Substitutions in a nanobody against a DUF4864 domain-containing protein

The target is a DUF4864 domain-containing protein from Mesorhizobium, and the sequence used may be one domain of it.

Target sequence: MRSLLAAIGFSLASTALAQAGDAEVKAAQNTIEMQMDAFRAGDGVRAYSYAAPTIQNIFRTPDLFMSMVTNGYPPIRNPQQYSFGAVEEAANGTIAQRVMVTGPDGKEYEALYQLQRQPDGMFRIIGVSLKAANTIGA

Starting nanobody: QVQLQESGGGLVQAGGSLRLSCKASGITLGDFVFTWYRQAPGKERELVALIFSKLFYHTVDSVKGRFTISRDNVQNTVYLEMNNLKPEDTAVYYCNAFDFSTAQQYWGQGTQVTVSS

Predicted complex (target, then binder):
Amino acid sequence: MRSLLAAIGFSLASTALAQAGDAEVKAAQNTIEMQMDAFRAGDGVRAYSYAAPTIQNIFRTPDLFMSMVTNGYPPIRNPQQYSFGAVEEAANGTIAQRVMVTGPDGKEYEALYQLQRQPDGMFRIIGVSLKAANTIGA
Amino acid sequence: QVQLQESGGGLVQAGGSLRLSCKASGITLGDFVFTWYRQAPGKERELVALIFSKLFYHTVDSVKGRFTISRDNVQNTVYLEMNNLKPEDTAVYYCNAFDFSTAQQYWGQGTQVTVSS
């Protein structure tokens, strides 16, 4: 007689698929971390390299890009600290990563990074939105 | 559902002026960068000017000092004021909006600018 217990062994395959998603999330997070490190170092050329071509085709030089970030996104340009929050993967493989940021004004912000694997295999940032975070007491 | 509508193109003699408008509809509050491109016949589309905020805008060298980009955030309208027009400015001018929050791009249909010598 066949045992129904043999079908339960397939749960290992489901675990493997979850691990593949985790590796891509970590690669996307690494891109964010490396850009944050470049901002901290004042390395505009390196920070620019993590922006996707769609952003680079609009902001055609590292200096123009850095000016945009400094003017439009001060909490990301000069964070006191940051941490990763919730993450989602879209059907097209885009990674949406929430980043909690303490701005230079000491206020809390929530950034939403969108990243996409590029033809060269690296994740690059295709979009960022930023909003003030509200502190919600229990 | 964001839609862009250009207007203000036309025929003008060299040395004249035009003001292009790009009205955005279907926009909610977001981080948009607006860009004017132009495409002359047989040439690639080229960036002319961009604006992200009142304090952050840029024009390319070939039009610097002649073209001014501005935006009205209440009306969601971007303007390209073109002065001292030259025949080489003849092109179809396109408005583009890029939404940083969704990584989506939107294009207008274009408006023809013709500068006669």

Every structure and every verdict on binding below comes from computation, and none has been tested at the bench.

The first mutant, numbered sequentially along the chain as is everything here, carried p.Ser53Leu + p.Phe98Tyr + p.Ser101Ala. The modelled interface improved, and this mutant became the parent. Ser53, in CDR2, had no steady contact with the target, whereas Leu53 packed against the target's Gly72. In CDR3, Phe98 had rested on Ile55 and Ile58 of a target helix. Tyr98 kept both, added packing and a hydrogen bond to Thr54, and hydrogen-bonded to the backbone of Ile126. Residue 101 held its backbone hydrogen bond to the target's Gln114 as either serine or alanine, while the neighboring Phe100 lost its packing on Met68. The tyrosine hydroxyl, able to bond where phenylalanine cannot, is a plausible source of the gain, but the three substitutions were not separated.

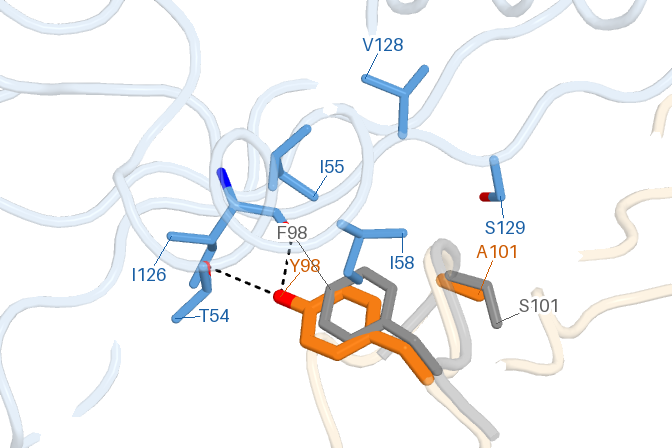
Close-up of p.Phe98Tyr and p.Ser101Ala, with the old side chains in gray, the new ones in orange and target residues including Thr54, Ile55, Ile58 and Ile126 in blue. Throughout, dashed lines are the polar contacts of just the one model drawn; the discussion ignores those that don't recur across predictions.

The next mutant combined p.Phe100Tyr + p.Ala101Thr + p.Ala103Asp, all in CDR3. Computed binding went down sharply, and the parent stayed as it was. In the parent, Phe100 packed on Ile55 and Phe59 and paired backbone to backbone with Val128, Ala101 made its backbone hydrogen bond to Gln114, and Ala103 sat against Ile126. The model could not place the mutant reliably, so there are no new contacts to read. A charged aspartate facing the greasy Ile126 probably suits the site badly, though the blame cannot be assigned to any one of the three.

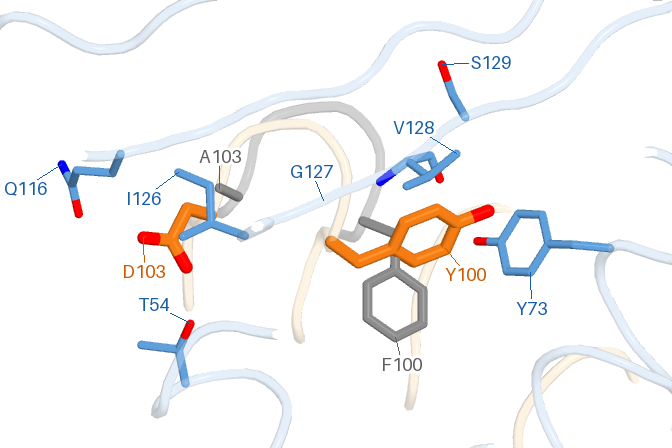
Close-up of p.Phe100Tyr and p.Ala103Asp, with the mutant laid onto the earlier design's pose, near target residues including Ile126, Gly127 and Val128.

p.Phe100Ile was then tried alone. The modelled interface deteriorated badly, so the parent was kept. Isoleucine preserved the backbone pairing with Val128 and packed on that same residue, but the contacts Phe100 had made with Ile55 and Phe59 disappeared. The side chain is still hydrophobic, so greasiness alone does not seem to be enough here; the shorter, branched isoleucine may simply fail to cover the helix residue Ile55 and its neighbor Phe59.

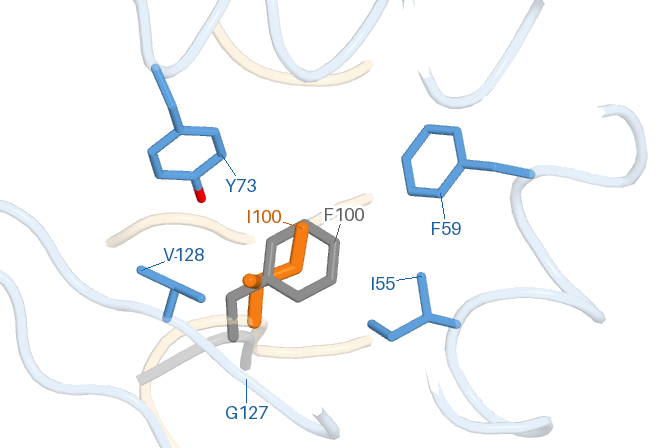
Close-up of p.Phe100Ile, with target residues Ile55, Phe59, Tyr73, Gly127 and Val128.

p.Leu55Asn came next, in CDR2. Computed binding went up, and Asn55 was carried forward. Neither the old leucine nor the new asparagine had a steady contact with the target, so the interface itself does not explain the gain. One tentative reading is that a polar side chain is more comfortable than a greasy one at a position that does not touch the target.

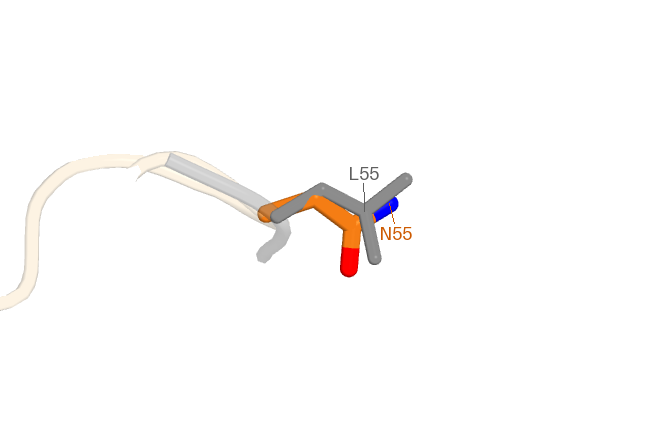
Close-up of p.Leu55Asn, where no target residue lies close enough to be drawn.

The following mutant joined p.Phe56Tyr in CDR2 with p.Phe100Tyr + p.Ala101Met in CDR3. It fared far worse than the parent in the model and was dropped. Phe56 had packed on Phe59, Leu64, Ser67, Met68 and Asn71 of the target; Tyr56 kept only the last three. Tyr100 gave up Ile55, Phe59 and the backbone pairing with Val128, packing on Gly127 and Val128 instead. Met101 touched Gln114 but no longer hydrogen-bonded to it. Elsewhere, the binder's Leu47 and Leu50 both came away from Ile58. Adding polar hydroxyls to two greasy contact points may have cost something, but with three substitutions together their shares are unknown.

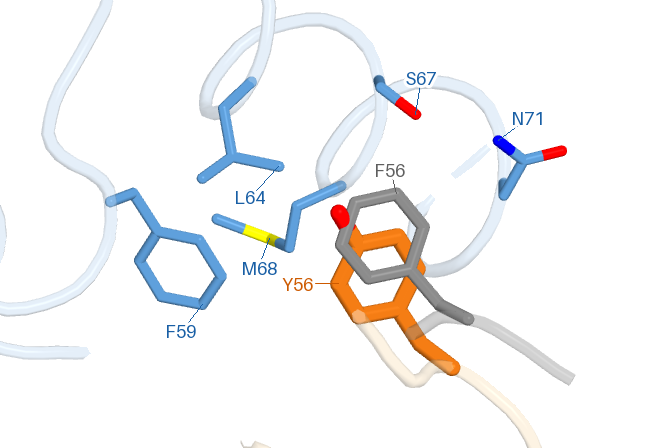
Close-up of p.Phe56Tyr, with target residues Phe59, Leu64, Ser67, Met68 and Asn71.

At position 100 again, p.Phe100Met was made on its own. The modelled interface improved, and Met100 entered the parent. Methionine held on to Ile55 and to the backbone pairing with Val128, while the packing on Phe59 was lost. The gain therefore did not come from touching more of the target. A likely reason is that methionine, slimmer and more flexible than phenylalanine, settles more easily against Ile55 while remaining hydrophobic.

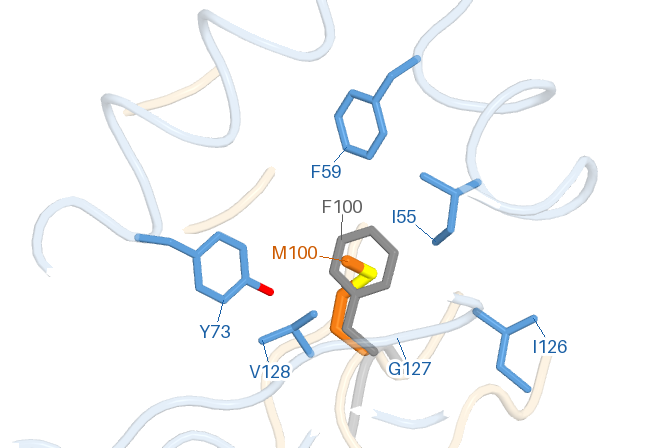
Close-up of p.Phe100Met, with target residues including Ile55, Phe59, Gly127 and Val128.

p.Met100Asp put a charge at the same place. Computed binding fell steeply, and the parent kept its methionine. The model gave no trustworthy placement for this mutant, so only the parent's contacts, the packing on Ile55 and the backbone pairing with Val128, can be described. Because this was a single substitution, the effect belongs to residue 100. A negative charge would be expected to sit poorly where a hydrophobic side chain had been resting on isoleucine.

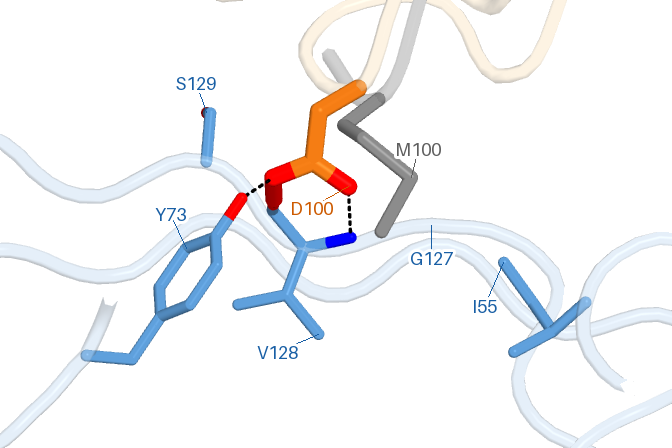
Close-up of p.Met100Asp, with target residues including Ile55, Gly127 and Val128.

One residue along, p.Ala101Thr was tested singly. The modelled interface was essentially unchanged, and the parent stood. Thr101 retained the backbone hydrogen bond to Gln114 and added both packing and a hydrogen bond to Ser129, on a target strand. Those extra contacts brought no predicted benefit, and the contacts do not say why. The result does suggest that threonine at 101 was not the main fault in the earlier triple mutant that carried it, although the parent had changed in between.

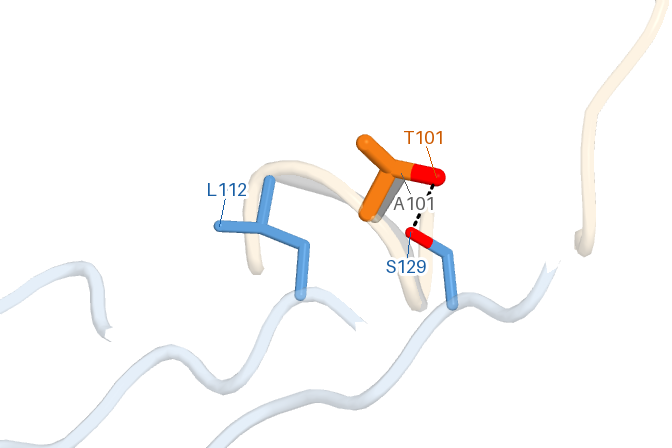
Close-up of p.Ala101Thr, with target residues Leu112 and Ser129.

p.Lys54Glu reversed a charge in CDR2. Computed binding stayed level, and Lys54 was retained. Neither lysine nor glutamate made steady contact with the target, which fits the flat outcome: a charge that meets nothing on the other side has little to gain or lose there.

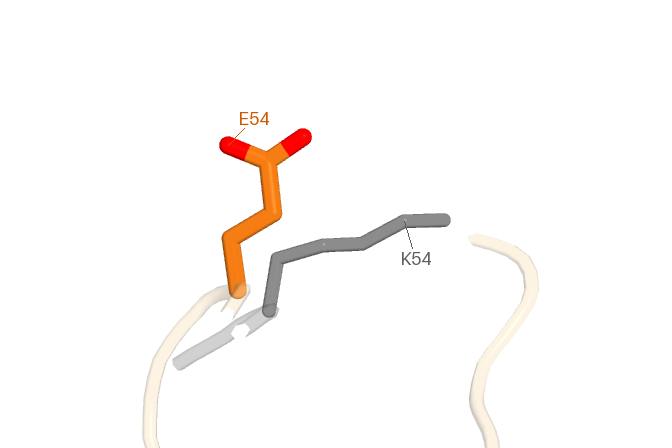
Close-up of p.Lys54Glu, where no target residue lies close enough to be drawn.

Next door, p.Leu53Gly removed a side chain altogether. There was no meaningful change in the modelled interface, and the parent remained. Leu53 had packed on the target's Gly72, near the end of a helix, and Gly53 had no steady contact at all. The leucine's packing therefore seems to contribute little, perhaps because glycine offers so little surface to pack against.

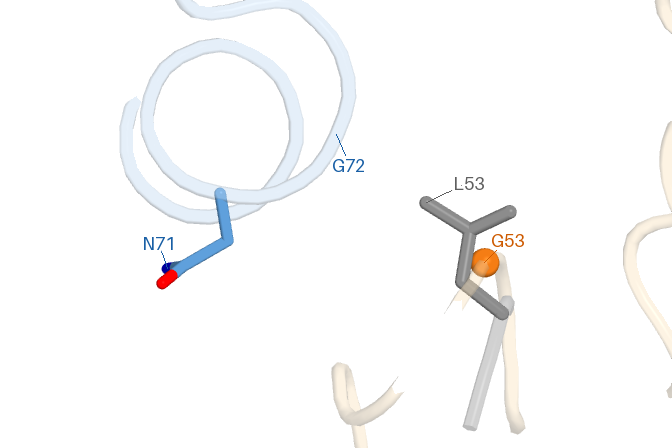
Close-up of p.Leu53Gly, with target residues Asn71 and Gly72.

p.Met100Val returned to CDR3. The modelled interface deteriorated, and the substitution was not kept. Valine preserved the backbone pairing with Val128 and packed on that residue, but lost the parent's contact with Ile55. This is the same pattern seen with isoleucine, though against a different parent. Both are branched and shorter than methionine, which supports the inference that residue 100 needs reach as well as greasiness.

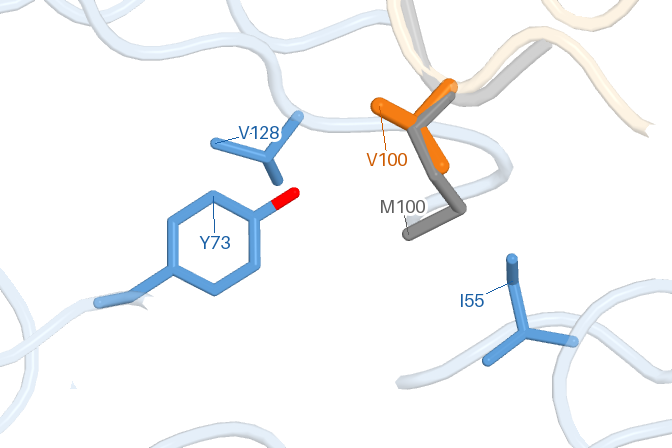
Close-up of p.Met100Val, with target residues Ile55, Tyr73 and Val128.

p.Leu53Asn swapped the CDR2 leucine for a polar side chain. Computed binding held steady, and the parent was unchanged. In place of leucine's packing on Gly72, asparagine made only faint contact with Asn71 and Gly72. Like the glycine before it, this points to a position on the margin of the interface, where polarity matters little.

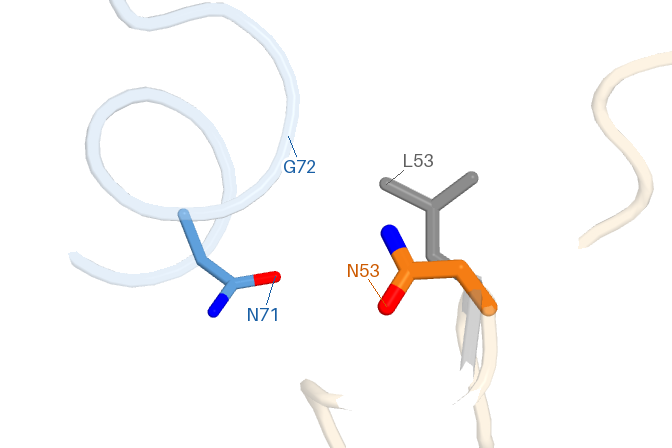
Close-up of p.Leu53Asn, with target residues Asn71 and Gly72.

Another triple mutant brought together p.Leu53Gln + p.Met100Trp + p.Ala101Gln. It did far worse than the parent in the model and was set aside. On paper the contacts looked generous: Trp100 packed on Ile55, Phe59, Met68, Gly127 and Val128 and kept the backbone pairing with Val128. Gln101 kept its backbone hydrogen bond to Gln114 and packed on Ser129, and Gln53 still rested on Gly72. The one listed loss was Tyr98's packing on Thr54. Tryptophan's bulk may have strained the surrounding fit, but that is a guess, since the substitutions were never separated. More contacts plainly did not mean a better prediction.

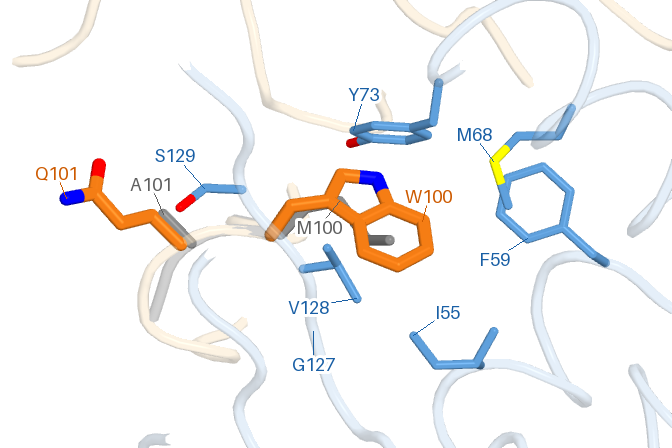
Close-up of p.Met100Trp and p.Ala101Gln, with target residues including Ile55, Phe59, Met68, Val128 and Ser129.

p.Leu53Phe placed an aromatic ring in CDR2. The modelled interface neither gained nor lost appreciably, so Leu53 stayed. Phe53 kept the packing on Gly72 and added Tyr73, in a target loop. Even this larger hydrophobic side chain made no real difference, in keeping with a peripheral position.

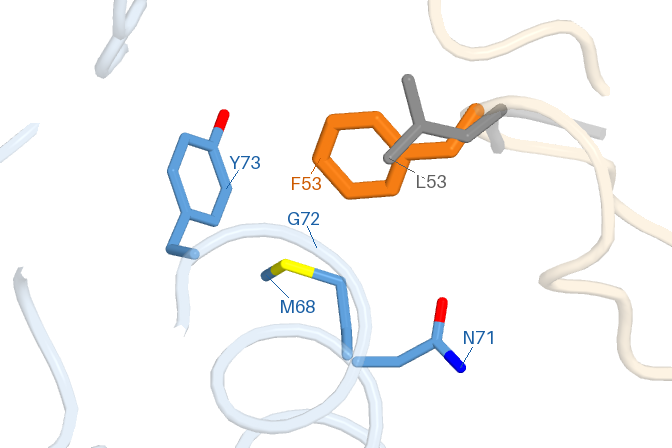
Close-up of p.Leu53Phe, with target residues Met68, Asn71, Gly72 and Tyr73.

Then came p.Leu50Tyr + p.Met100Leu + p.Ala103Trp, spanning CDR2 and CDR3. Computed binding dropped heavily, and the parent was retained. There, Leu50 packed on Ile58 and Phe59, Met100 on Ile55 with its backbone pairing to Val128, and Ala103 on Ile126. No reliable placement was obtained for the mutant, so its contacts are unknown. Large aromatic side chains replacing leucine and tiny alanine may have been too bulky for the space, but which substitution did the damage remains open.

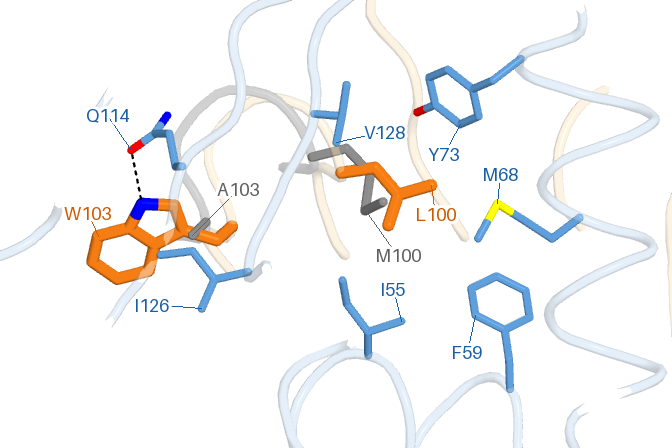
Close-up of p.Met100Leu and p.Ala103Trp, with target residues including Ile55, Phe59, Gln114, Ile126 and Val128.

The overall best was thus the p.Phe100Met mutant, which differs from the starting nanobody by p.Ser53Leu + p.Leu55Asn + p.Phe98Tyr + p.Phe100Met + p.Ser101Ala. Its computed binding is far above that of the start.

Best design: QVQLQESGGGLVQAGGSLRLSCKASGITLGDFVFTWYRQAPGKERELVALIFLKNFYHTVDSVKGRFTISRDNVQNTVYLEMNNLKPEDTAVYYCNAYDMATAQQYWGQGTQVTVSS

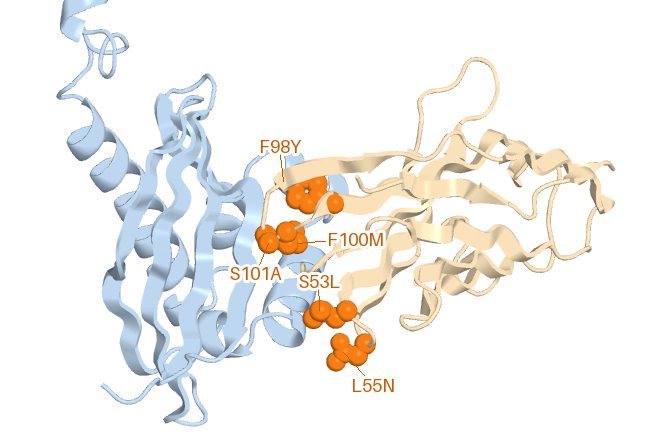
The whole complex of the best design, with the target in pale blue, the binder in pale orange and the side chains that differ from the start as orange spheres.

What the predictions favor on this target is a greasy core with a few well-placed hydrogen bonds. The binder's Val33, Leu47, Leu50, Phe52 and Phe56 cover a patch formed by Ile58, Phe59, Leu64, Met68 and their neighbors, with His58 also resting on Leu64. These call for hydrophobic side chains, mostly by inference from their contacts, since only 50 and 56 were varied, and only within losing combinations.

Residue 100 is the most clearly tested position. It favors a long, flexible, hydrophobic side chain that reaches Ile55 while its backbone pairs with Val128. Methionine did best, phenylalanine was acceptable, and valine, isoleucine and aspartate each lost on their own. Tyrosine, leucine and tryptophan appeared only in losing combinations, so the case against them is weaker.

Tyrosine at 98 is attractive for its hydrogen bonds to Thr54 and the backbone of Ile126, though its benefit was never isolated. Position 101 should keep its backbone hydrogen bond to Gln114; alanine and threonine both serve. Small alanine at 103 suits Ile126, and aspartate or tryptophan there is best avoided, with the caution that both came with other changes.

Position 53 tolerated glycine, asparagine, leucine and phenylalanine alike, and 54 accepted either charge, so neither is a promising place to seek gains. Asparagine at 55 is favored over leucine for reasons the contacts do not reveal. Above all, the predictions warn against a charge at residue 100, and against judging a substitution by how many target residues it touches.